# Changing an antibody Fv against the rat pyrin domain

The target is the pyrin domain of rat pyrin: MANTRVDHLLNTLEELLPYELEKFKFKLHTTSLEKGHSRIPLSLVKMARPIKLTRLLLTYYGEEYAVRLTLQILRATNQRQLAEELHKATGP

The starting Fv, numbered sequentially along each chain: VH: QVQLVQSGAEVKKPGASVKVSCKGSGYTFTDSFMHWVRQAPGQRLEWIGEILVLLDITKYNQKFKGRVTLTVDISASTAYMELSSLRSEDTAVYYCARTDVEDEYRPFDIWGQGTLVTVSS VL: DVVMTQSPLSLPVTPGEPASISCRSSQSLLHREGINYLNWYLQKPGQSPQLLIYGASNRASGVPDRFSGSGSGTDFTLKISRVEAEDVGVYYCMQSLQYPVTFGQGTKVEIK

The two are predicted to dock like this:
């Protein structure tokens, strides 16, 4: 029924307008990653819709880092409301 | 100085293709969307499409689906718009215009000088 | 597609007097974070368009303060408090919220 982190990541990405999703992908490609993590290949990100993008984030980074990275990118792209909602929903 | 400089006027026959270039300078080319907009004589501005330069992500106005291709050459700081299967109604001035990725609230803040494309038999 | 409708389409003005241009969108342009994705451009005779107002009410760099924008949602206005000879040209509103990006018909401002 509810998968808390996966569902919240997907819902967050689905709220982005198409051009906002493009800006998210831009930041995902350009932002600094925590040590020990590989960049998702651009060829996989370029055409990814929210469902695929969520799967890629989880596959490459795991739930914990996927959420932290998503929050970082949302804040860097001035998506304050979405970041706050995701943070509240995924809790400490 | 931020500017966009486009290639020169073109005269084409129906059914041909045209490729217009747009060279950016004075800013980080990869930190931008490049948009293409046209204006037929006496008509309103019409958006053709955009390309997110760094990621090569394109969006097209469905009106032009299948006839327009947007590309970039990052090393030359140049964007290209190719329009195929030209018709007389494609006669227009074609503009490139940029939007800084970091400043989404100021779209098309810099425009090229325009390129007249004339399609006649 | 979001339809952008301007009025009037032709606006003869006397220098020194105010001018006002209306723009309406077929869908709301107000999005989360409180931003209206409505922009105004001026195309002077023989020139490319230039950004005048963004976010409905913010003047672009170098734009004189006699230009002001207002409105929210679907109904927007551009005002010129005192028209000068250099203000002649065609004014376009444009929405940047949804694809395809769409422009109004244009309002030709000219000295009478």
């Amino acid at each position: 029924m509810a998968n808390t982190r996966v569902d919240h990541l997907l819902n967050t990405l689905e709220e982005l307008l198409p051009y906002e999703l493009e800006k998210f992908k831009f930041k995902l490609h350009t932002t600094s990653l925590e040590k020990g993590h590989s960049r998702i290949p651009l060829s996989l990100v370029k055409m990814a819709r929210p469902i695929k993008l969520t799967r890629l984030l989880l596959t490459y980074y795991g739930e914990e880092y996927a959420v932290r990275l998503t929050l970082q990118i949302l804040r860097a792209t001035n998506q304050r409301q979405l970041a706050e909602e995701l943070h509240k929903a995924t809790g400490p | 100085q931020v500017q966009l400089v486009q290639s020169g006027a073109e005269v084409k026959k129906p059914g041909a293709s045209v490729k217009v270039s747009c060279k950016g300078s004075g800013y980080t080319f990869t930190d931008s969307f490049m948009h293409w907009v046209r204006q037929a004589p006496g008509q309103r501005l019409e958006w053709i499409g955009e390309i997110l330069v760094l990621l090569d992500i394109t969006k097209y106005n469905q009106k032009f689906k299948g006839r327009v291709t947007l590309t970039v050459d990052i090393s030359a700081s140049t964007a290209y718009m190719e329009l195929s299967s030209l018709r007389s109604e494609d006669t227009a001035v074609y503009y490139c215009a940029r939007t800084d990725v970091e400043d989404e609230y100021r779209p098309f803040d810099i425009w090229g000088q325009g390129t007249l494309v004339t399609v006649s038999s | 597609d979001v339809v952008m409708t301007q009025s009037p389409l032709s606006l003869p003005v006397t220098p020194g007097e105010p001018a006002s241009i209306s723009c309406r969108s077929s869908q709301s342009l107000l999005h989360r974070e409180g931003i209206n994705y409505l922009n105004w451009y001026l195309q002077k005779p023989g020139q490319s368009p230039q950004l005048l107002i963004y976010g409905a009410s913010n003047r672009a760099s170098g734009v004189p303060d006699r230009f002001s924008g207002s409105g929210s949602g679907t109904d927007f206005t551009l005002k010129i408090s005192r028209v000068e000879a250099e203000d002649v040209g065609v004014y376009y509103c444009m929405q940047s919220l949804q694809y395809p990006v769409t422009f109004g018909q244009g309002t030709k401002v000219e000295i009478k």

All structures and binding effects here are computed predictions, not experimental measurements.

## Heavy-chain V101E

Heavy-chain Val101, in CDR-H3, rests against target Phe26. Is V101E neutral for binding?

Prediction: No, it is highly detrimental. The mutant has no reliably modelled complex, plausibly because a charged carboxylate makes a poor partner for a nonpolar ring. The starting design remains the baseline.

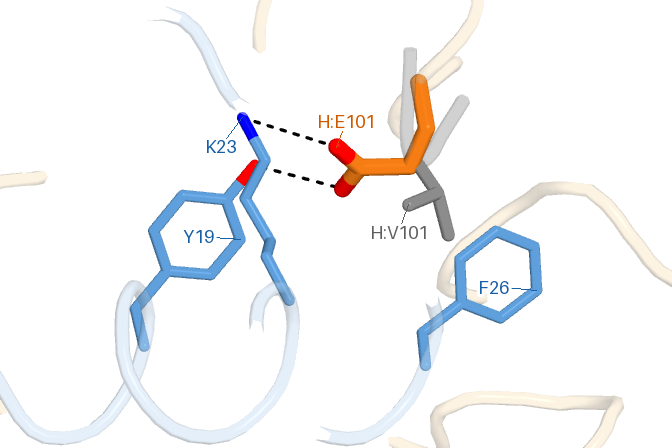
Heavy-chain V101E, with the old side chain gray, the new one orange, and target Tyr19, Lys23 and Phe26 blue. Here and below, any dashes link polar atoms that lie close in one sampled model; only those that persist from model to model count as bonds in the text.

## Heavy-chain D56Q, light-chain S96Y and Y99I

Heavy-chain Asp56, in CDR-H2, forms a salt bridge and a backbone hydrogen bond with target Lys46. In CDR-L3, light-chain Ser96 has no consistent contact, while Tyr99 lies against target Pro18 and Tyr19 and hydrogen-bonds to Glu22. How does this mutant compare with the baseline?

Prediction: It probably underperforms. No dependable binding geometry emerges. Losing the salt bridge, losing tyrosine's contacts or adding bulk could each contribute, and none of the changes is kept.

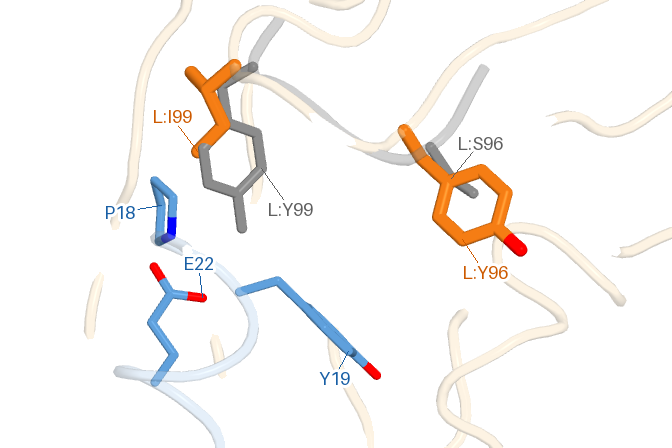
Light-chain Y99I and S96Y with target Pro18, Tyr19 and Glu22.

## Heavy-chain D103S

Heavy-chain Asp103 sits in CDR-H3 without a lasting target contact. Gain, loss or no change from D103S?

Prediction: Gain. Serine makes no lasting contact either, but heavy-chain Glu102 now meets target Phe26 and heavy-chain Tyr105 meets target Tyr19, while heavy-chain Glu104 loses its salt bridge to target Lys23. Removing a charge from this acidic loop may let it settle differently. D103S joins the baseline.

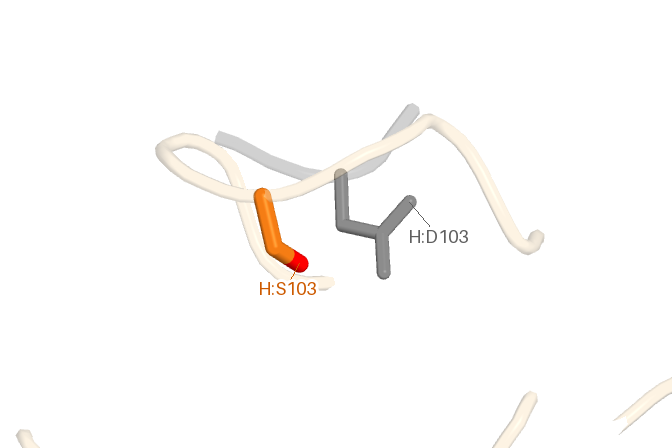
Heavy-chain D103S, with no target residue close enough to draw.

## Heavy-chain T30L

Heavy-chain Thr30, in CDR-H1, only grazes target Phe26. After T30L, does the Fv bind more or less tightly?

Prediction: Less tightly, it seems. Leucine also just grazes the ring, so the cost may be indirect. Among several shifts elsewhere, light-chain Arg32 loses its hydrogen bond to target Gln79. Threonine stays.

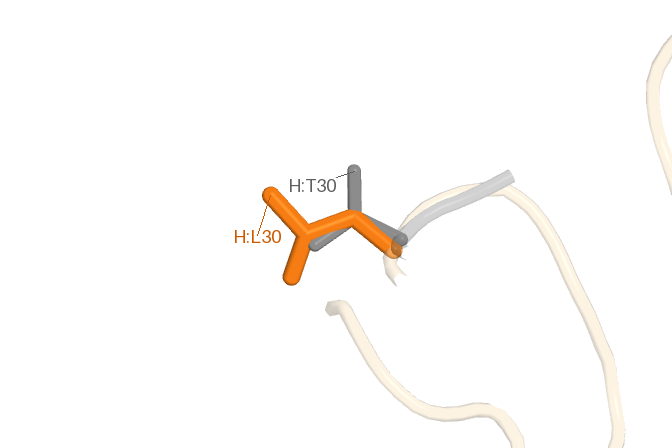
Heavy-chain T30L, with no target residue near enough to show.

## Heavy-chain T99Y

Heavy-chain Thr99, in CDR-H3, brushes target Tyr19. Is T99Y a neutral change?

Prediction: Yes, roughly neutral. The tyrosine hydrogen-bonds to target Lys23 and heavy-chain Glu104 reaches target Asn78, but other contacts with target Tyr19, Lys23 and Phe26 disappear. The gains and losses may cancel, and the baseline stands.

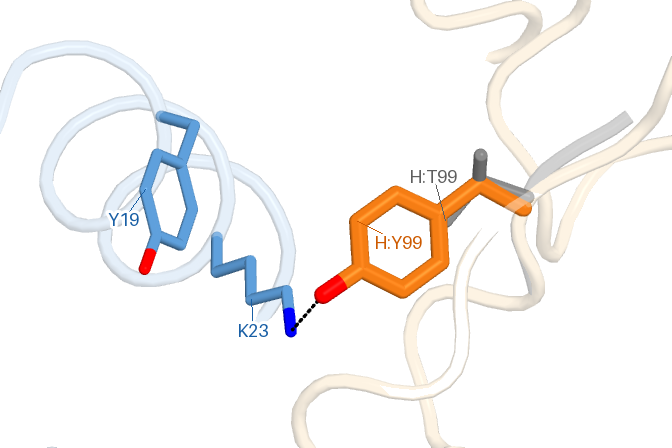
Heavy-chain T99Y with target Tyr19 and Lys23.

## Heavy-chain D56V and Y105K, light-chain E33T

Heavy-chain Asp56 pairs with target Lys46, and heavy-chain Tyr105 leans on target Tyr19. Light-chain Glu33, in CDR-L1, hydrogen-bonds to the backbone of target Gln81. How does replacing all three compare with the baseline?

Prediction: It probably underperforms by a wide margin. The complex cannot be modelled with confidence, so contacts offer no explanation and no single change can be blamed. All three are dropped.

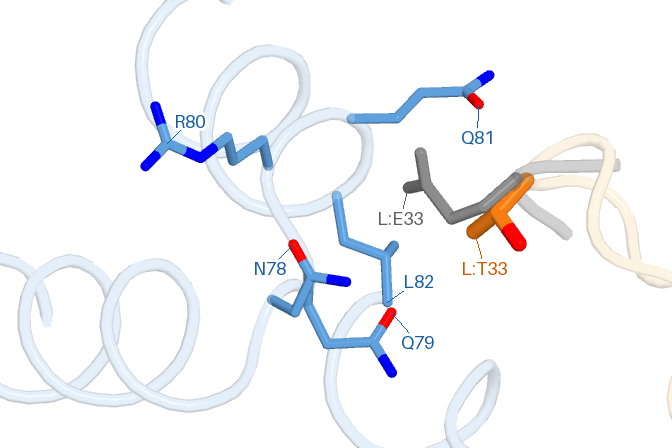
Light-chain E33T with target Asn78 through Leu82.

## Heavy-chain T99I and Y105N, light-chain E33N

Heavy-chain Thr99 and Tyr105 both meet target Tyr19, the threonine only faintly, while light-chain Glu33 bonds to the target backbone at Gln81. Gain, loss or no change from this trio?

Prediction: Loss. Neither new heavy-chain residue holds a target contact, and light-chain Asn33 merely skims target Glu20. Light-chain Arg32 also loses its bond to the backbone of target Glu15. Either loop could account for the decline, and the baseline is unchanged.

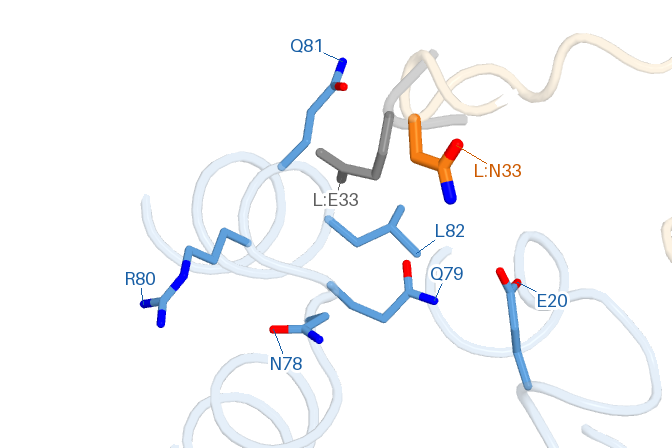
Light-chain E33N with target Glu20 and Asn78 through Leu82.

## Heavy-chain T99I and Y105H, light-chain Y99T

The same heavy-chain pair beside target Tyr19 now changes along with light-chain Tyr99, which contacts target Pro18, Tyr19 and Glu22. Does this mutant bind more or less tightly?

Prediction: Less tightly, it seems. Heavy-chain Ile99 brushes target Tyr19 and heavy-chain His105 hydrogen-bonds to target Asn78, but light-chain Thr99 has no stable contact. Threonine is probably too short to replace the ring, though its effect is not isolated. Nothing carries forward.

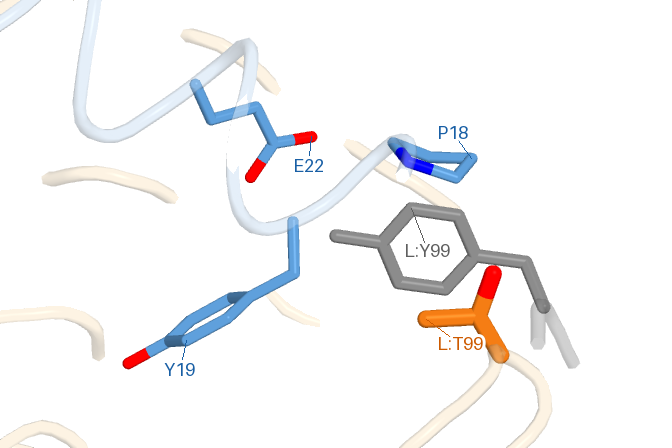
Light-chain Y99T with target Pro18, Tyr19 and Glu22.

## Heavy-chain D56I, E102D and E104Q

Heavy-chain Asp56 and Glu102 form salt bridges with target Lys46 and Lys27 respectively, and the glutamate also touches target Phe26. Heavy-chain Glu104 has no regular partner. Is this combination neutral?

Prediction: No, it is beneficial. On the heavy chain, Ile56 gives up the salt bridge but keeps the backbone bond to target Lys46, Asp102 still pairs with target Lys27, and Gln104 hydrogen-bonds to target Asn78. Heavy-chain Ser103 gains a backbone bond to target Lys23, and heavy-chain Arg106 replaces Tyr105 against target Tyr19. A better-seated CDR-H3 may be the reason, but the changes share the credit and enter the baseline together.

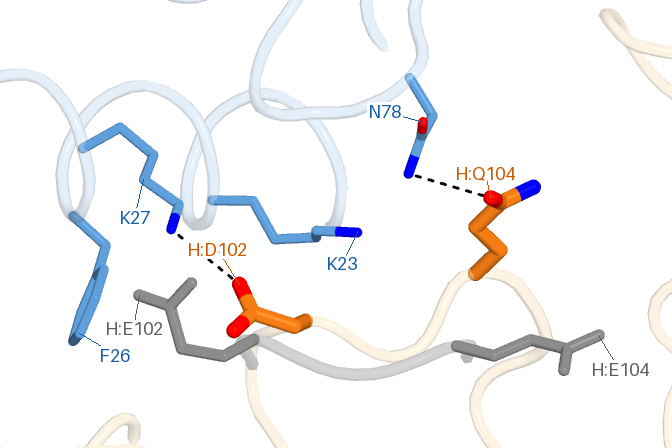
Heavy-chain E102D and E104Q with target Lys23, Phe26, Lys27 and Asn78.

## Light-chain Y37L

Light-chain Tyr37, in CDR-L1, makes only glancing contact with target Glu20. How does Y37L compare with the baseline?

Prediction: It probably outperforms it. Leucine settles against target Tyr19, light-chain His31 shifts from target Leu17 to Glu20, and light-chain Tyr99 regains a hydrogen bond to target Glu22. A smaller nonpolar side chain may fit better beside the target's ring. Y37L is kept.

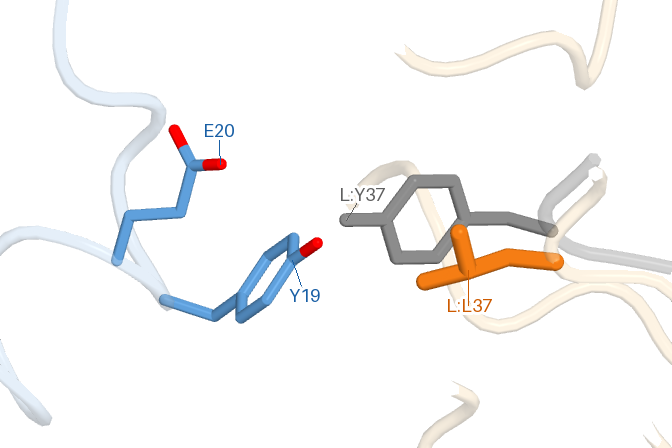
Light-chain Y37L with target Tyr19 and Glu20.

## Light-chain E33D

Light-chain Glu33 now lies along target Gln79 and Arg80, hydrogen-bonds to the target backbone at Arg80 and Gln81, and forms a salt bridge with that arginine. Gain, loss or no change from E33D?

Prediction: Loss. Aspartate retains only the bond to target Gln81. It has the same charge but is one methylene shorter, suggesting that reach matters. Glutamate stays.

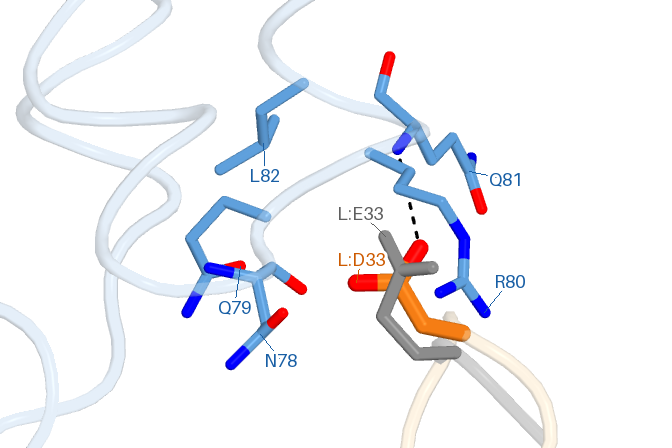
Light-chain E33D with target Asn78 through Leu82.

## Heavy-chain I57D

Heavy-chain Ile57, in CDR-H2, sits against target Glu22 and Lys46. After I57D, is binding tighter or looser?

Prediction: Looser, it seems. Aspartate still touches target Lys46 but puts a negative charge beside target Glu22, which loses its hydrogen bond to light-chain Tyr99. Repulsion is a likely cause, and the baseline keeps isoleucine.

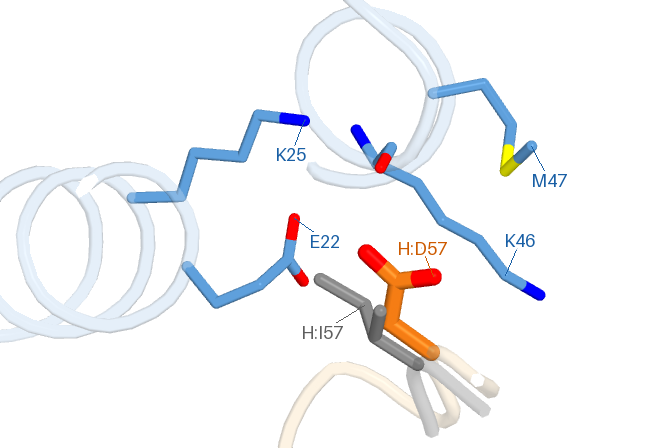
Heavy-chain I57D with target Glu22, Lys25, Lys46 and Met47.

## Heavy-chain R106D

Heavy-chain Arg106, in CDR-H3, rests on target Tyr19. Is reversing its charge with R106D neutral?

Prediction: No, it is strongly detrimental. Aspartate still meets target Tyr19 and even adds a salt bridge to target Lys23, although light-chain Glu33 no longer nestles against target Arg80. These contacts do not explain so large a drop. Arginine's long, cationic side chain may suit the aromatic ring better, and it stays.

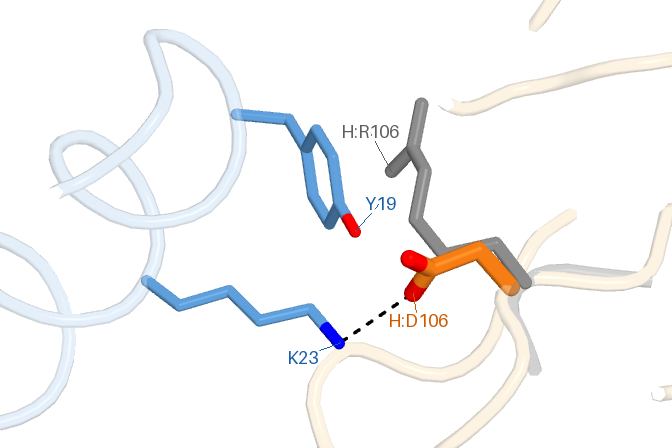
Heavy-chain R106D with target Tyr19 and Lys23.

## Light-chain E33N

Light-chain Glu33 engages target Gln79, Arg80 and Gln81. How does E33N on its own compare with the baseline?

Prediction: It probably underperforms. Asparagine trades those contacts for a hydrogen bond to the backbone of target Asn78, which loses its close contact with heavy-chain Gln104. The shorter, neutral side chain seems to lack both the reach and the charge for target Arg80. The change is dropped.

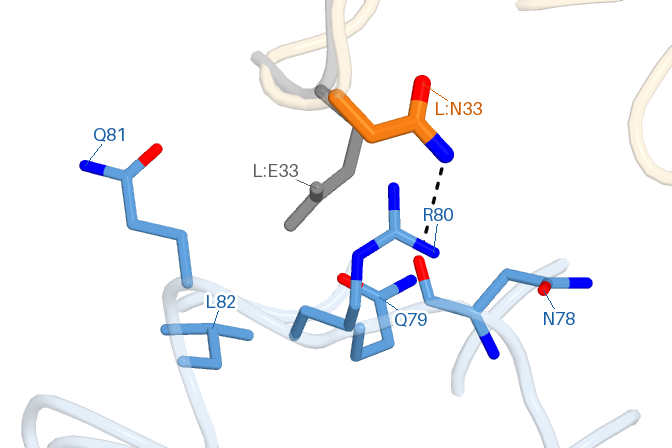
Light-chain E33N with target Asn78 through Leu82.

## What this target wants

The best design carries heavy-chain D56I, E102D, D103S and E104Q with light-chain Y37L. It is predicted to far outperform the start, with a confidently modelled interface.

Its sequence: VH: QVQLVQSGAEVKKPGASVKVSCKGSGYTFTDSFMHWVRQAPGQRLEWIGEILVLLIITKYNQKFKGRVTLTVDISASTAYMELSSLRSEDTAVYYCARTDVDSQYRPFDIWGQGTLVTVSS VL: DVVMTQSPLSLPVTPGEPASISCRSSQSLLHREGINLLNWYLQKPGQSPQLLIYGASNRASGVPDRFSGSGSGTDFTLKISRVEAEDVGVYYCMQSLQYPVTFGQGTKVEIK

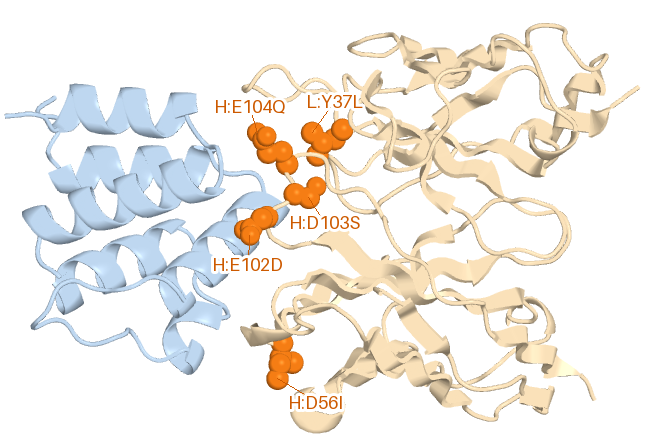
The final complex, with the target pale blue, the binder pale orange and side chains that differ from the start as orange spheres.

The predictions favor nonpolar cover for target Phe26, supplied by heavy-chain Leu52, Leu54, Leu55 and Val101. Around target Tyr19, they favor a compact hydrophobe at light-chain 37, tyrosine at light-chain 99 and arginine at heavy-chain 106.

Acids are favored at particular spots: heavy-chain Asp102 pairs with target Lys27, and light-chain 33 appears to need glutamate's full length for target Arg80. Small, neutral serine is preferred at heavy-chain 103, while uncharged residues at heavy-chain 56 and 104 are supported only in combination.

The predictions disfavor acids at heavy-chain 57, 101 and 106, leucine at heavy-chain 30, and shorter side chains at light-chain 33. An extra hydrogen bond or salt bridge does not by itself ensure better predicted binding.